# Mutating an antibody Fv against a thiamine-binding protein domain

The target was a thiamine-binding protein domain-containing protein from Actinomycetota.

Target sequence: MSSEKARAEFTIEPFTEGDPGPHVKETISVAKRSGLNVEIGPFGTTVTGEQEKIFELVSNLLKTAMENGASRVSLQVTSI

Starting Fv, numbered sequentially along each chain: VH: QVQLQESGPGLVAPSQSLSITCTVSGFSLTSYYVNWVRQPPGKGLEWLGMINTGGRTAYNSALKSRLSISKDNSKSQVFLKMNSLHTDDTARYYCARSDYVNMEYWGQGTTLTVSS VL: DIVLTQSPASLSASVGETVTITCRASGNDVLDFAWYQQKQGKSPQLLVYSASKLEDGVPSRFSGSGSGTQYSLKINSLQPEDFGSYYCQHSNLKGITFGGGTKLEIK

Here is the predicted structure of the unmutated complex.
């Protein structure tokens, strides 16, 4: 079935409280522009939607974060 | 039918500890987060913390040193413990279910009075 | 530390009027916003999440908007059941914070 749902949960390092760097800002912006459901909280950022779209987004998130200076991206993808 | 119900001691003396239990039904604690929120009489809402599906916790930084949230998935129960109570801790205490940060279902709350 | 400044603290309006409640965050962190309604003697209820998305079952006369540090809840054509208190909520990597609340009373 092509309508499977997934959730990506991610954090981007380093993080400076009150002054997030371009790696954080740009990556969150990519997530928000995806049109998928984005939530931001104490355990990081989640994006929920169709599985195929989540796979595409994850690729873009990783590239954006690393291109903008992230030292680490922690990522989990869960089928829901 | 999703339900959350808080139960606690009602009245506690200063310096003692609070334990409140949130009993849930209609959903699994392995699928949803639970938050604790309090509301002093006549005042606004204050988030205390949350516990995720896997048991990780996050706390209001101002209260973190006094708070502990835990759960027992098999009993469908979430626990709030708060140490070193002050009279300022007098409030109605709610538990609330969320997918993550948006609290869709709330209990009715239980009142805690901290008084000598 | 993020402080949410919610305005006004109280508001009187008549049935059929349109009202707007605002919420301003003190910080520039990446934020996620929601709005809750609390009727007197009742638990809060989620109205709006992700700044502008209505929770299921919430009437379309409610709308949320905003970005960055400025957010608004608009209630068109007030109904008797809309009176009560309203709270904004932000969430970020440090946690969840509520605004101080707005009490909406019948004029």
């Amino acid at each position: 079935m092509s309508s499977e749902k997934a959730r990506a949960e991610f954090t981007i390092e380093p993080f400076t409280e009150g002054d997030p760097g371009p790696h954080v800002k740009e990556t969150i912006s990519v997530a928000k522009r995806s049109g998928l459901n984005v939530e931001i909280g104490p355990f990081g950022t989640t994006v929920t939607g169709e599985q195929e779209k989540i796979f595409e987004l994850v690729s873009n998130l990783l590239k954006t974060a690393m291109e903008n200076g992230a030292s680490r991206v922690s990522l989990q993808v869960t089928s829901i | 039918q999703v339900q959350l119900q808080e139960s606690g001691p009602g009245l506690v003396a200063p310096s003692q500890s609070l334990s409140i239990t949130c009993t849930v039904s209609g959903f699994s604690l392995t699928s949803y987060y639970v938050n604790w929120v309090r509301q002093p009489p006549g005042k606004g809402l204050e988030w205390l913390g949350m516990i995720n599906t896997g048991g990780r916790t996050a706390y209001n930084s101002a209260l973190k040193s006094r708070l502990s949230i835990s759960k027992d998935n098999s009993k469908s129960q979430v626990f709030l413990k708060m140490n070193s109570l002050h009279t300022d801790d007098t409030a109605r205490y709610y538990c609330a279910r969320s997918d993550y940060v948006n609290m869709e279902y709330w209990g009715q709350g239980t009142t805690l009075t901290v008084s000598s | 530390d993020i402080v949410l400044t919610q305005s006004p603290a109280s508001l009187s309006a008549s049935v059929g009027e349109t009202v707007t409640i605002t919420c301003r965050a003190s910080g520039n962190d990446v934020l996620d916003f929601a709005w809750y309604q609390q009727k007197q003697g009742k638990s809060p209820q989620l109205l709006v999440y992700s700044a502008s998305k209505l929770e299921d079952g919430v009437p379309s006369r409610f709308s949320g908007s905003g970005s960055g540090t400025q957010y608004s809840l608009k209630i068109n054509s007030l109904q008797p059941e809309d009176f009560g208190s309203y709270y904004c909520q932000h969430s970020n990597l440090k946690g969840i914070t509520f605004g101080g609340g707005t009490k909406l009373e019948i004029k």

All structures and effects described here were computed, and none was confirmed by experiment.

## Step 1: heavy-chain T53→Y + light-chain V30→E

Heavy-chain T53 in CDR-H2 had no stable target contact, while light-chain V30 in CDR-L1 lay against target I28 and I40. Predicted binding was essentially unchanged, and the starting Fv remained the working design. The tyrosine only grazed the target. The glutamate formed a salt bridge with target K32 but left I40, perhaps trading hydrophobic contact for an ion pair of similar value.

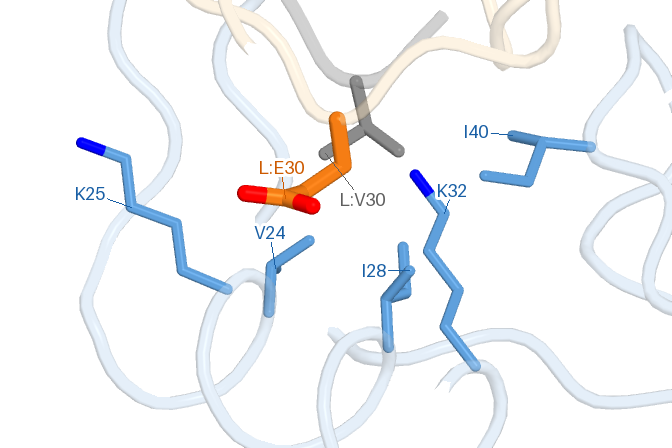
Light-chain V30→E near target K25, I28, K32 and I40, with the old side chain gray, the new one orange and target residues blue. Dashes in these pictures mark polar contacts in a single prediction; some don't hold up in repeat predictions, and the text doesn't count them.

## Step 2: heavy-chain Y100→P + light-chain D32→Y

Heavy-chain Y100 in CDR-H3 covered target E39, G41 to G44 and T46, hydrogen-bonding to that loop's backbone. Light-chain D32 in CDR-L1 bonded to the backbone of target I40. Predicted binding was far weaker, and the pair was dropped. No reliable pose emerged. Proline cannot donate hydrogen bonds and tyrosine needs more room than aspartate, so either could have been responsible.

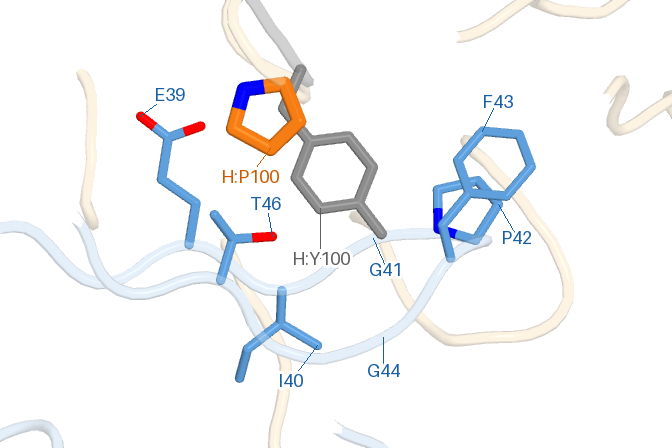
Heavy-chain Y100→P beside target E39 to G44 and T46.

## Step 3: heavy-chain D99→R + light-chain K94→E

Heavy-chain D99 in CDR-H3 brushed target E39, and light-chain K94 in CDR-L3 formed a salt bridge with target E17. Predicted affinity rose, and both mutations entered the working design.

The glutamate lay against target F15 and E17 and hydrogen-bonded to the G18 backbone, a bond light-chain D29 gave up. The arginine only skimmed target R7 and E39. Removing an acid near E39 may have helped, as may the new packing, despite the like charge beside E17.

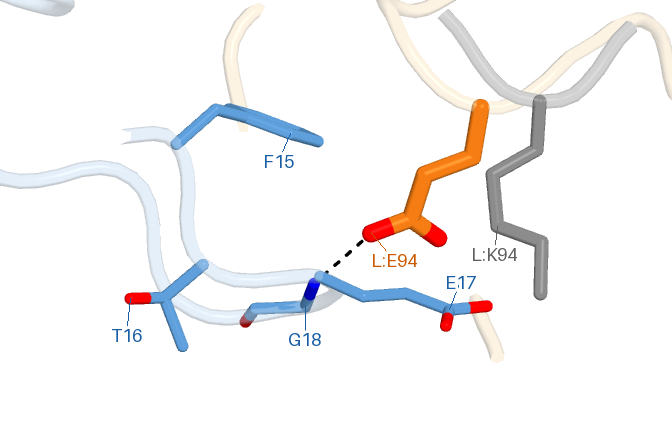
Light-chain K94→E beside target F15 to G18.

## Step 4: heavy-chain R56→F + Y100→K + light-chain L31→R + E94→R

Heavy-chain R56 in CDR-H2 rested on target F43, and Y100 spanned target E39 to G44. Light-chain L31 bonded through its backbone to target K32, while E94 held the target's F15 to G18 loop. This variant was a much poorer predicted binder and was discarded. It could not be placed with confidence, leaving no contacts to show which mutation mattered.

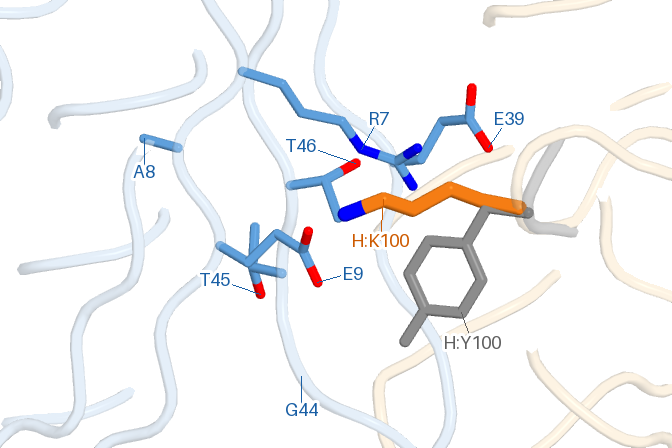
Heavy-chain Y100→K, laid onto the earlier design's pose, near target R7, E9, E39, G44 and T46.

## Step 5: heavy-chain E104→D + light-chain L31→G

Heavy-chain E104 in CDR-H3 had no lasting target contact, and light-chain L31 in CDR-L1 used its backbone to bond with target K32. The modelled interface improved, so both mutations were kept. Glycine preserved that bond, the aspartate stayed clear of the target, and light-chain D32 lost its bond to target I40. These contacts did not explain the gain.

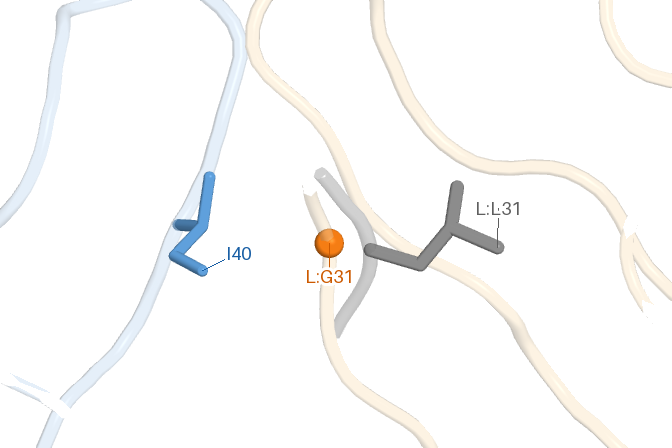
Light-chain L31→G with target I40.

## Step 6: heavy-chain S98→G + M103→A

Neither CDR-H3 residue made steady contact with the target. Trimming them left predicted affinity about level, and the working design stood. Their replacements also stayed away, although heavy-chain N102 gained a backbone bond to target E39. The original side chains apparently contributed little to the modelled interface.

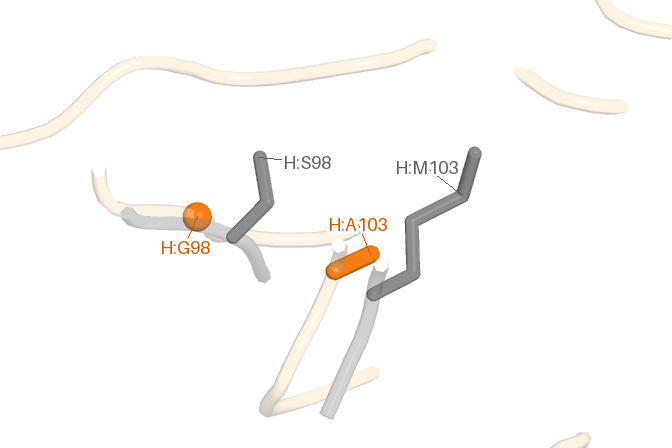
Heavy-chain S98→G + M103→A, with no target residue close enough to draw.

## Step 7: light-chain G31→L + D32→F + N92→S + L93→S

In CDR-L1, G31 bonded to target K32 and D32 made only glancing contacts. In CDR-L3, N92 skimmed target I40 to P42, while L93 nestled among target F15, I28, I40 and G44. The modelled interface deteriorated sharply, and the set was rejected.

The phenylalanine reached target E39 and I40, but serine at 93 retained only F15. Lost hydrophobic packing was a plausible cause, though the set also undid the glycine from step 5.

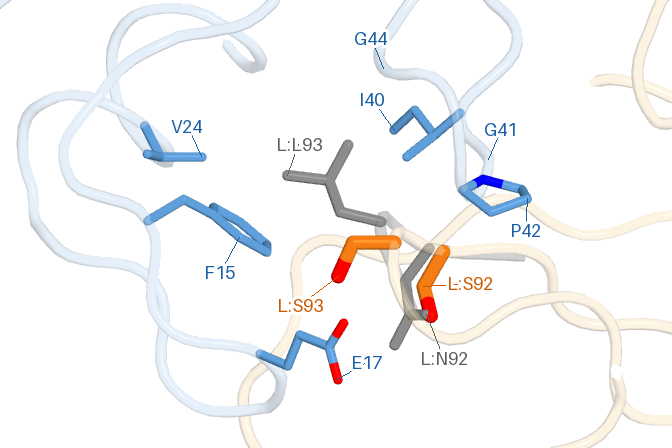
Light-chain L93→S + N92→S near target F15, I40, G41, P42 and G44.

## Step 8: heavy-chain Y100→M + V101→I

Y100 hydrogen-bonded to the backbone of target G41, F43 and G44, and its CDR-H3 neighbor V101 made a backbone bond to target E39. Predicted affinity fell steeply, so neither mutation was retained. Both new residues lay against target E39 and I40 without those bonds. Nonpolar contact was probably a poor substitute along this stretch of exposed backbone.

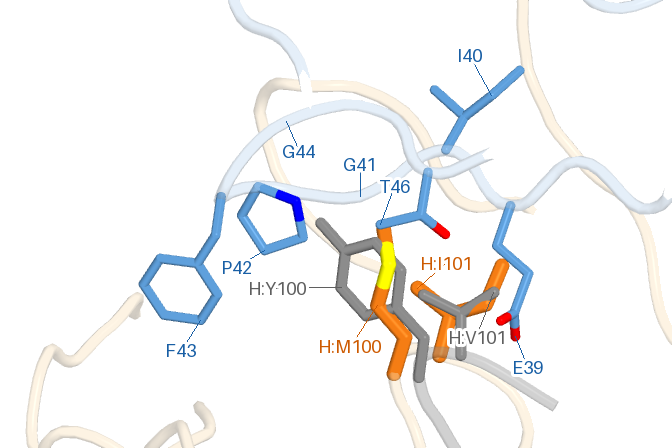
Heavy-chain Y100→M + V101→I beside target E39 to G44 and T46.

## Step 9: heavy-chain Y100→N + light-chain D29→S + S91→N + N92→L

Heavy-chain Y100 still covered target E39 to G44. Light-chain S91 bonded to the backbone of target I40, while D29 and N92 grazed target P20 and I40 to P42, respectively. Predicted binding was stronger, and this became the working design.

Heavy-chain N100 hydrogen-bonded to target T46 and the backbones of E39 and G44. Heavy-chain Y33 and R99 gained bonds to target R7, and N102 added one to E39. The new light-chain residues touched only lightly. A compact amide may have allowed this wider polar network, although its contribution was not isolated.

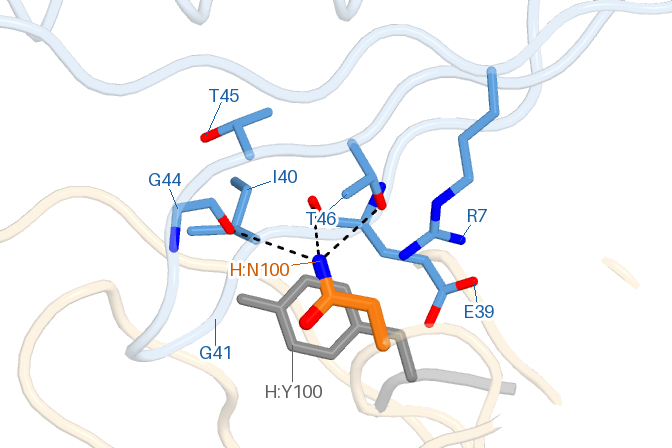
Heavy-chain Y100→N among target R7, E39, G44 and T46.

## Step 10: heavy-chain N52→Y + light-chain Y49→N

Heavy-chain N52 in CDR-H2 sat against target F43, and light-chain framework residue Y49 brushed target N37. The result was a far poorer predicted binder and was set aside. The new tyrosine kept F43 and bonded to target E9, but heavy-chain Y33 lost its bond to target R7. Light-chain N49 remained peripheral. Extra bulk at 52 may have disturbed neighboring contacts.

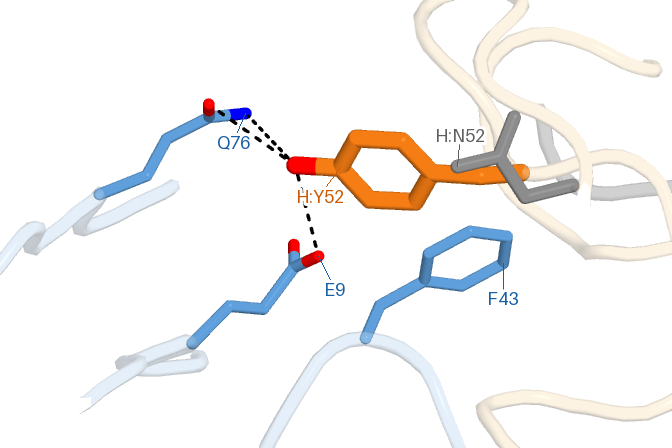
Heavy-chain N52→Y near target E9, F43 and Q76.

## Step 11: heavy-chain N52→V + R56→Y

Both CDR-H2 residues flanked the ring of target F43. With the two replaced, predicted binding was much weaker, and the working design was left as it was. No dependable pose was found. The fit around F43 may have required particular shapes more than added hydrophobicity.

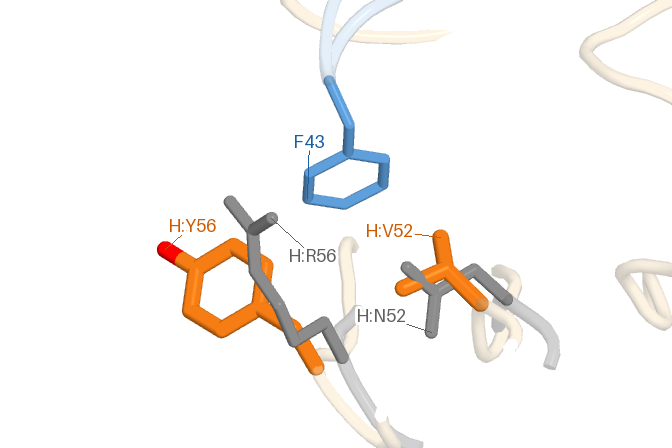
Heavy-chain N52→V + R56→Y around target F43.

## Step 12: heavy-chain Y33→L + R56→K + light-chain S50→T + N91→S

Heavy-chain Y33 in CDR-H1 bonded to target R7 and, like R56, touched target F43. Light-chain S50 in CDR-L2 bonded to the target V38 backbone, and N91 grazed target I40. Predicted affinity dropped substantially, and the mutations were abandoned.

The F43 and V38 contacts survived, and the serine regained its bond to I40. However, heavy-chain positions 33 and 99 both lost their bonds to target R7, which may have outweighed the light-chain gains.

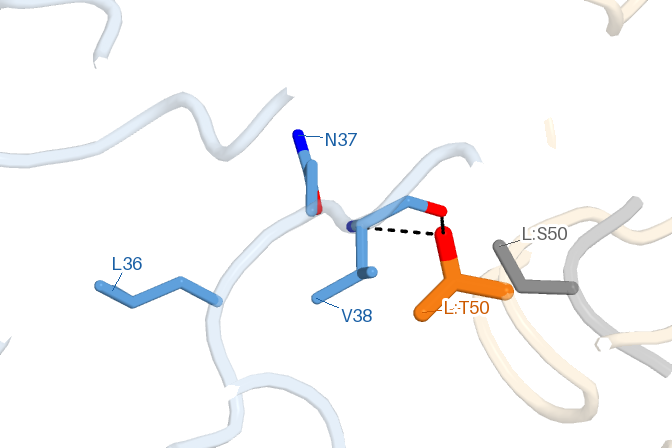
Light-chain S50→T beside target L36, N37 and V38.

## Step 13: light-chain S50→Y + E94→F

S50 and E94 hydrogen-bonded to the backbones of target V38 and G18, respectively. The modelled interface deteriorated greatly, and the pair was not kept. The tyrosine engaged target K32 instead, while the phenylalanine lay on target F15 and E17 without bonding to G18. Light-chain V30 and G31 lost their contacts with helix residues I28 and K32 of the target, suggesting that the rings had shifted the light chain's fit.

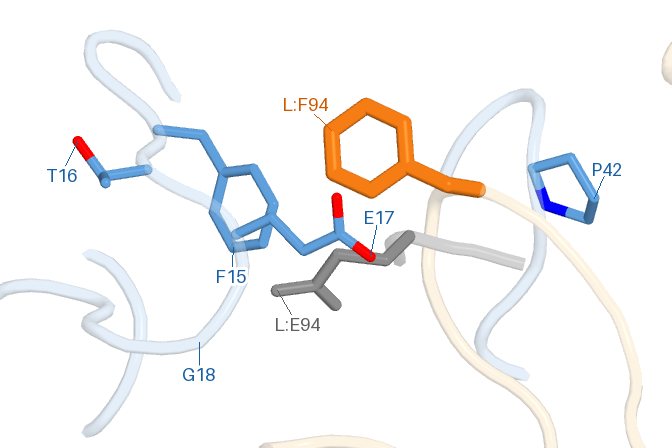
Light-chain E94→F near target F15 to G18 and P42.

## Step 14: light-chain Y49→W + E94→R

Y49 had only slight contact with target N37, whereas E94 touched target F15 and E17 and bonded to G18. Predicted binding was weaker, so the working design stayed. Tryptophan reached target N37 and E39, and arginine formed a salt bridge with E17. The F15 and G18 contacts at 94 disappeared, as did light-chain S50's bond to target V38. As in step 3, pairing with E17 seemed less valuable than fitting the surrounding loop.

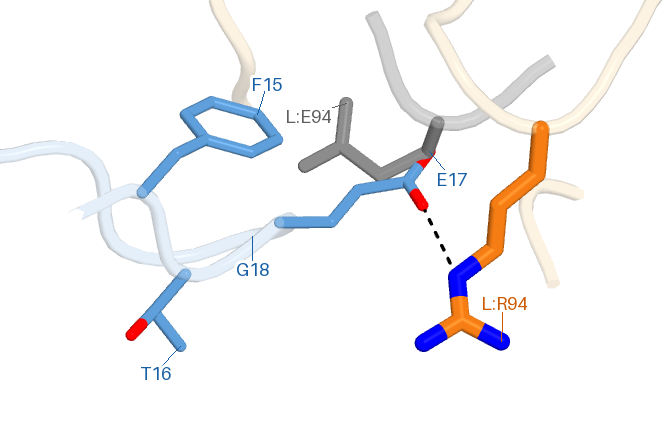
Light-chain E94→R beside target F15 to G18.

## Step 15: heavy-chain Y33→M + light-chain L93→Q

Heavy-chain Y33 linked target R7 and F43, and light-chain L93 filled the patch formed by target F15, I28, I40 and G44. Predicted affinity fell a long way, and both mutations were rejected. Methionine kept F43 but lost the R7 bond, while glutamine kept only F15. The losses echoed steps 12 and 7, and either could have accounted for the decline.

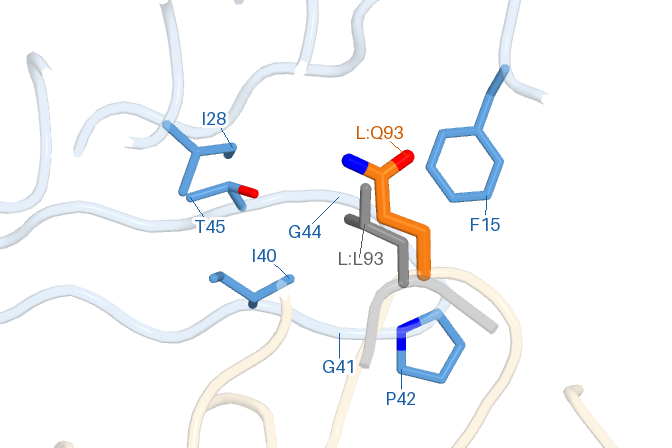
Light-chain L93→Q among target F15, I28, I40 and G44.

## Step 16: heavy-chain T57→F + light-chain G95→L

Heavy-chain T57 in CDR-H2 and light-chain G95 in CDR-L3 lightly touched target F43 and P42, respectively. This was a much poorer predicted binder and was not adopted. Neither larger side chain gained real contact, and light-chain E94 lost its bond to target G18. Glycine may have permitted the loop shape that positioned its neighbor.

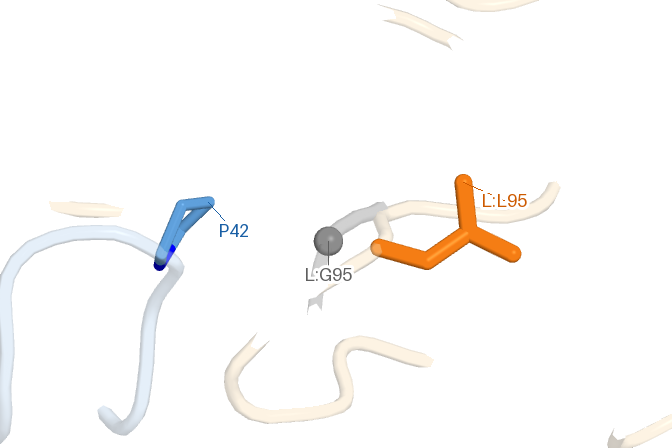
Light-chain G95→L near target P42.

## The final design

The best design came from step 9 and carried heavy-chain D99→R + Y100→N + E104→D and light-chain D29→S + L31→G + S91→N + N92→L + K94→E. Its predicted binding was far stronger than that of the starting Fv, and its interface was modelled with confidence.

Final sequence: VH: QVQLQESGPGLVAPSQSLSITCTVSGFSLTSYYVNWVRQPPGKGLEWLGMINTGGRTAYNSALKSRLSISKDNSKSQVFLKMNSLHTDDTARYYCARSRNVNMDYWGQGTTLTVSS VL: DIVLTQSPASLSASVGETVTITCRASGNSVGDFAWYQQKQGKSPQLLVYSASKLEDGVPSRFSGSGSGTQYSLKINSLQPEDFGSYYCQHNLLEGITFGGGTKLEIK

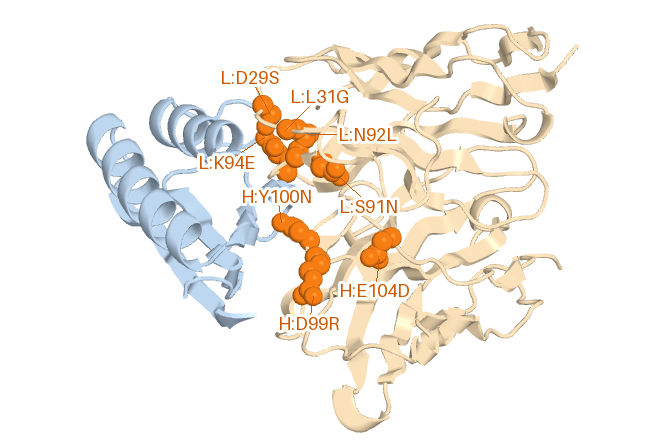
The final complex, with the target pale blue, the binder pale orange and side chains that differ from the start as orange spheres.

## What the target wanted from a binder

Since mutations always came in groups, these preferences were inferences. Along the target's strands, the predictions favored hydrogen bonding: a compact amide at heavy-chain 100 for E39, G44 and T46, heavy-chain V101 and N102 for E39, heavy-chain Y33 and R99 for R7, and a small hydroxyl at light-chain 50 for V38.

They also favored preserving the cradle of heavy-chain Y33, M50, N52, R56 and A58 around target P42 and F43. Nonpolar light-chain L93 suited the F15, I28 and I40 patch, with light-chain V30 and G31 against the helix. Glutamate at light-chain 94, next to G95, suited the target's G18 loop.

The predictions disfavored variants with proline, lysine or methionine at heavy-chain 100, no tyrosine at heavy-chain 33, polar residues at light-chain 93, or added bulk at heavy-chain 52 or light-chain 32, 50 and 95. A new salt bridge was no guarantee of stronger predicted binding when packing or backbone hydrogen bonds were lost with it.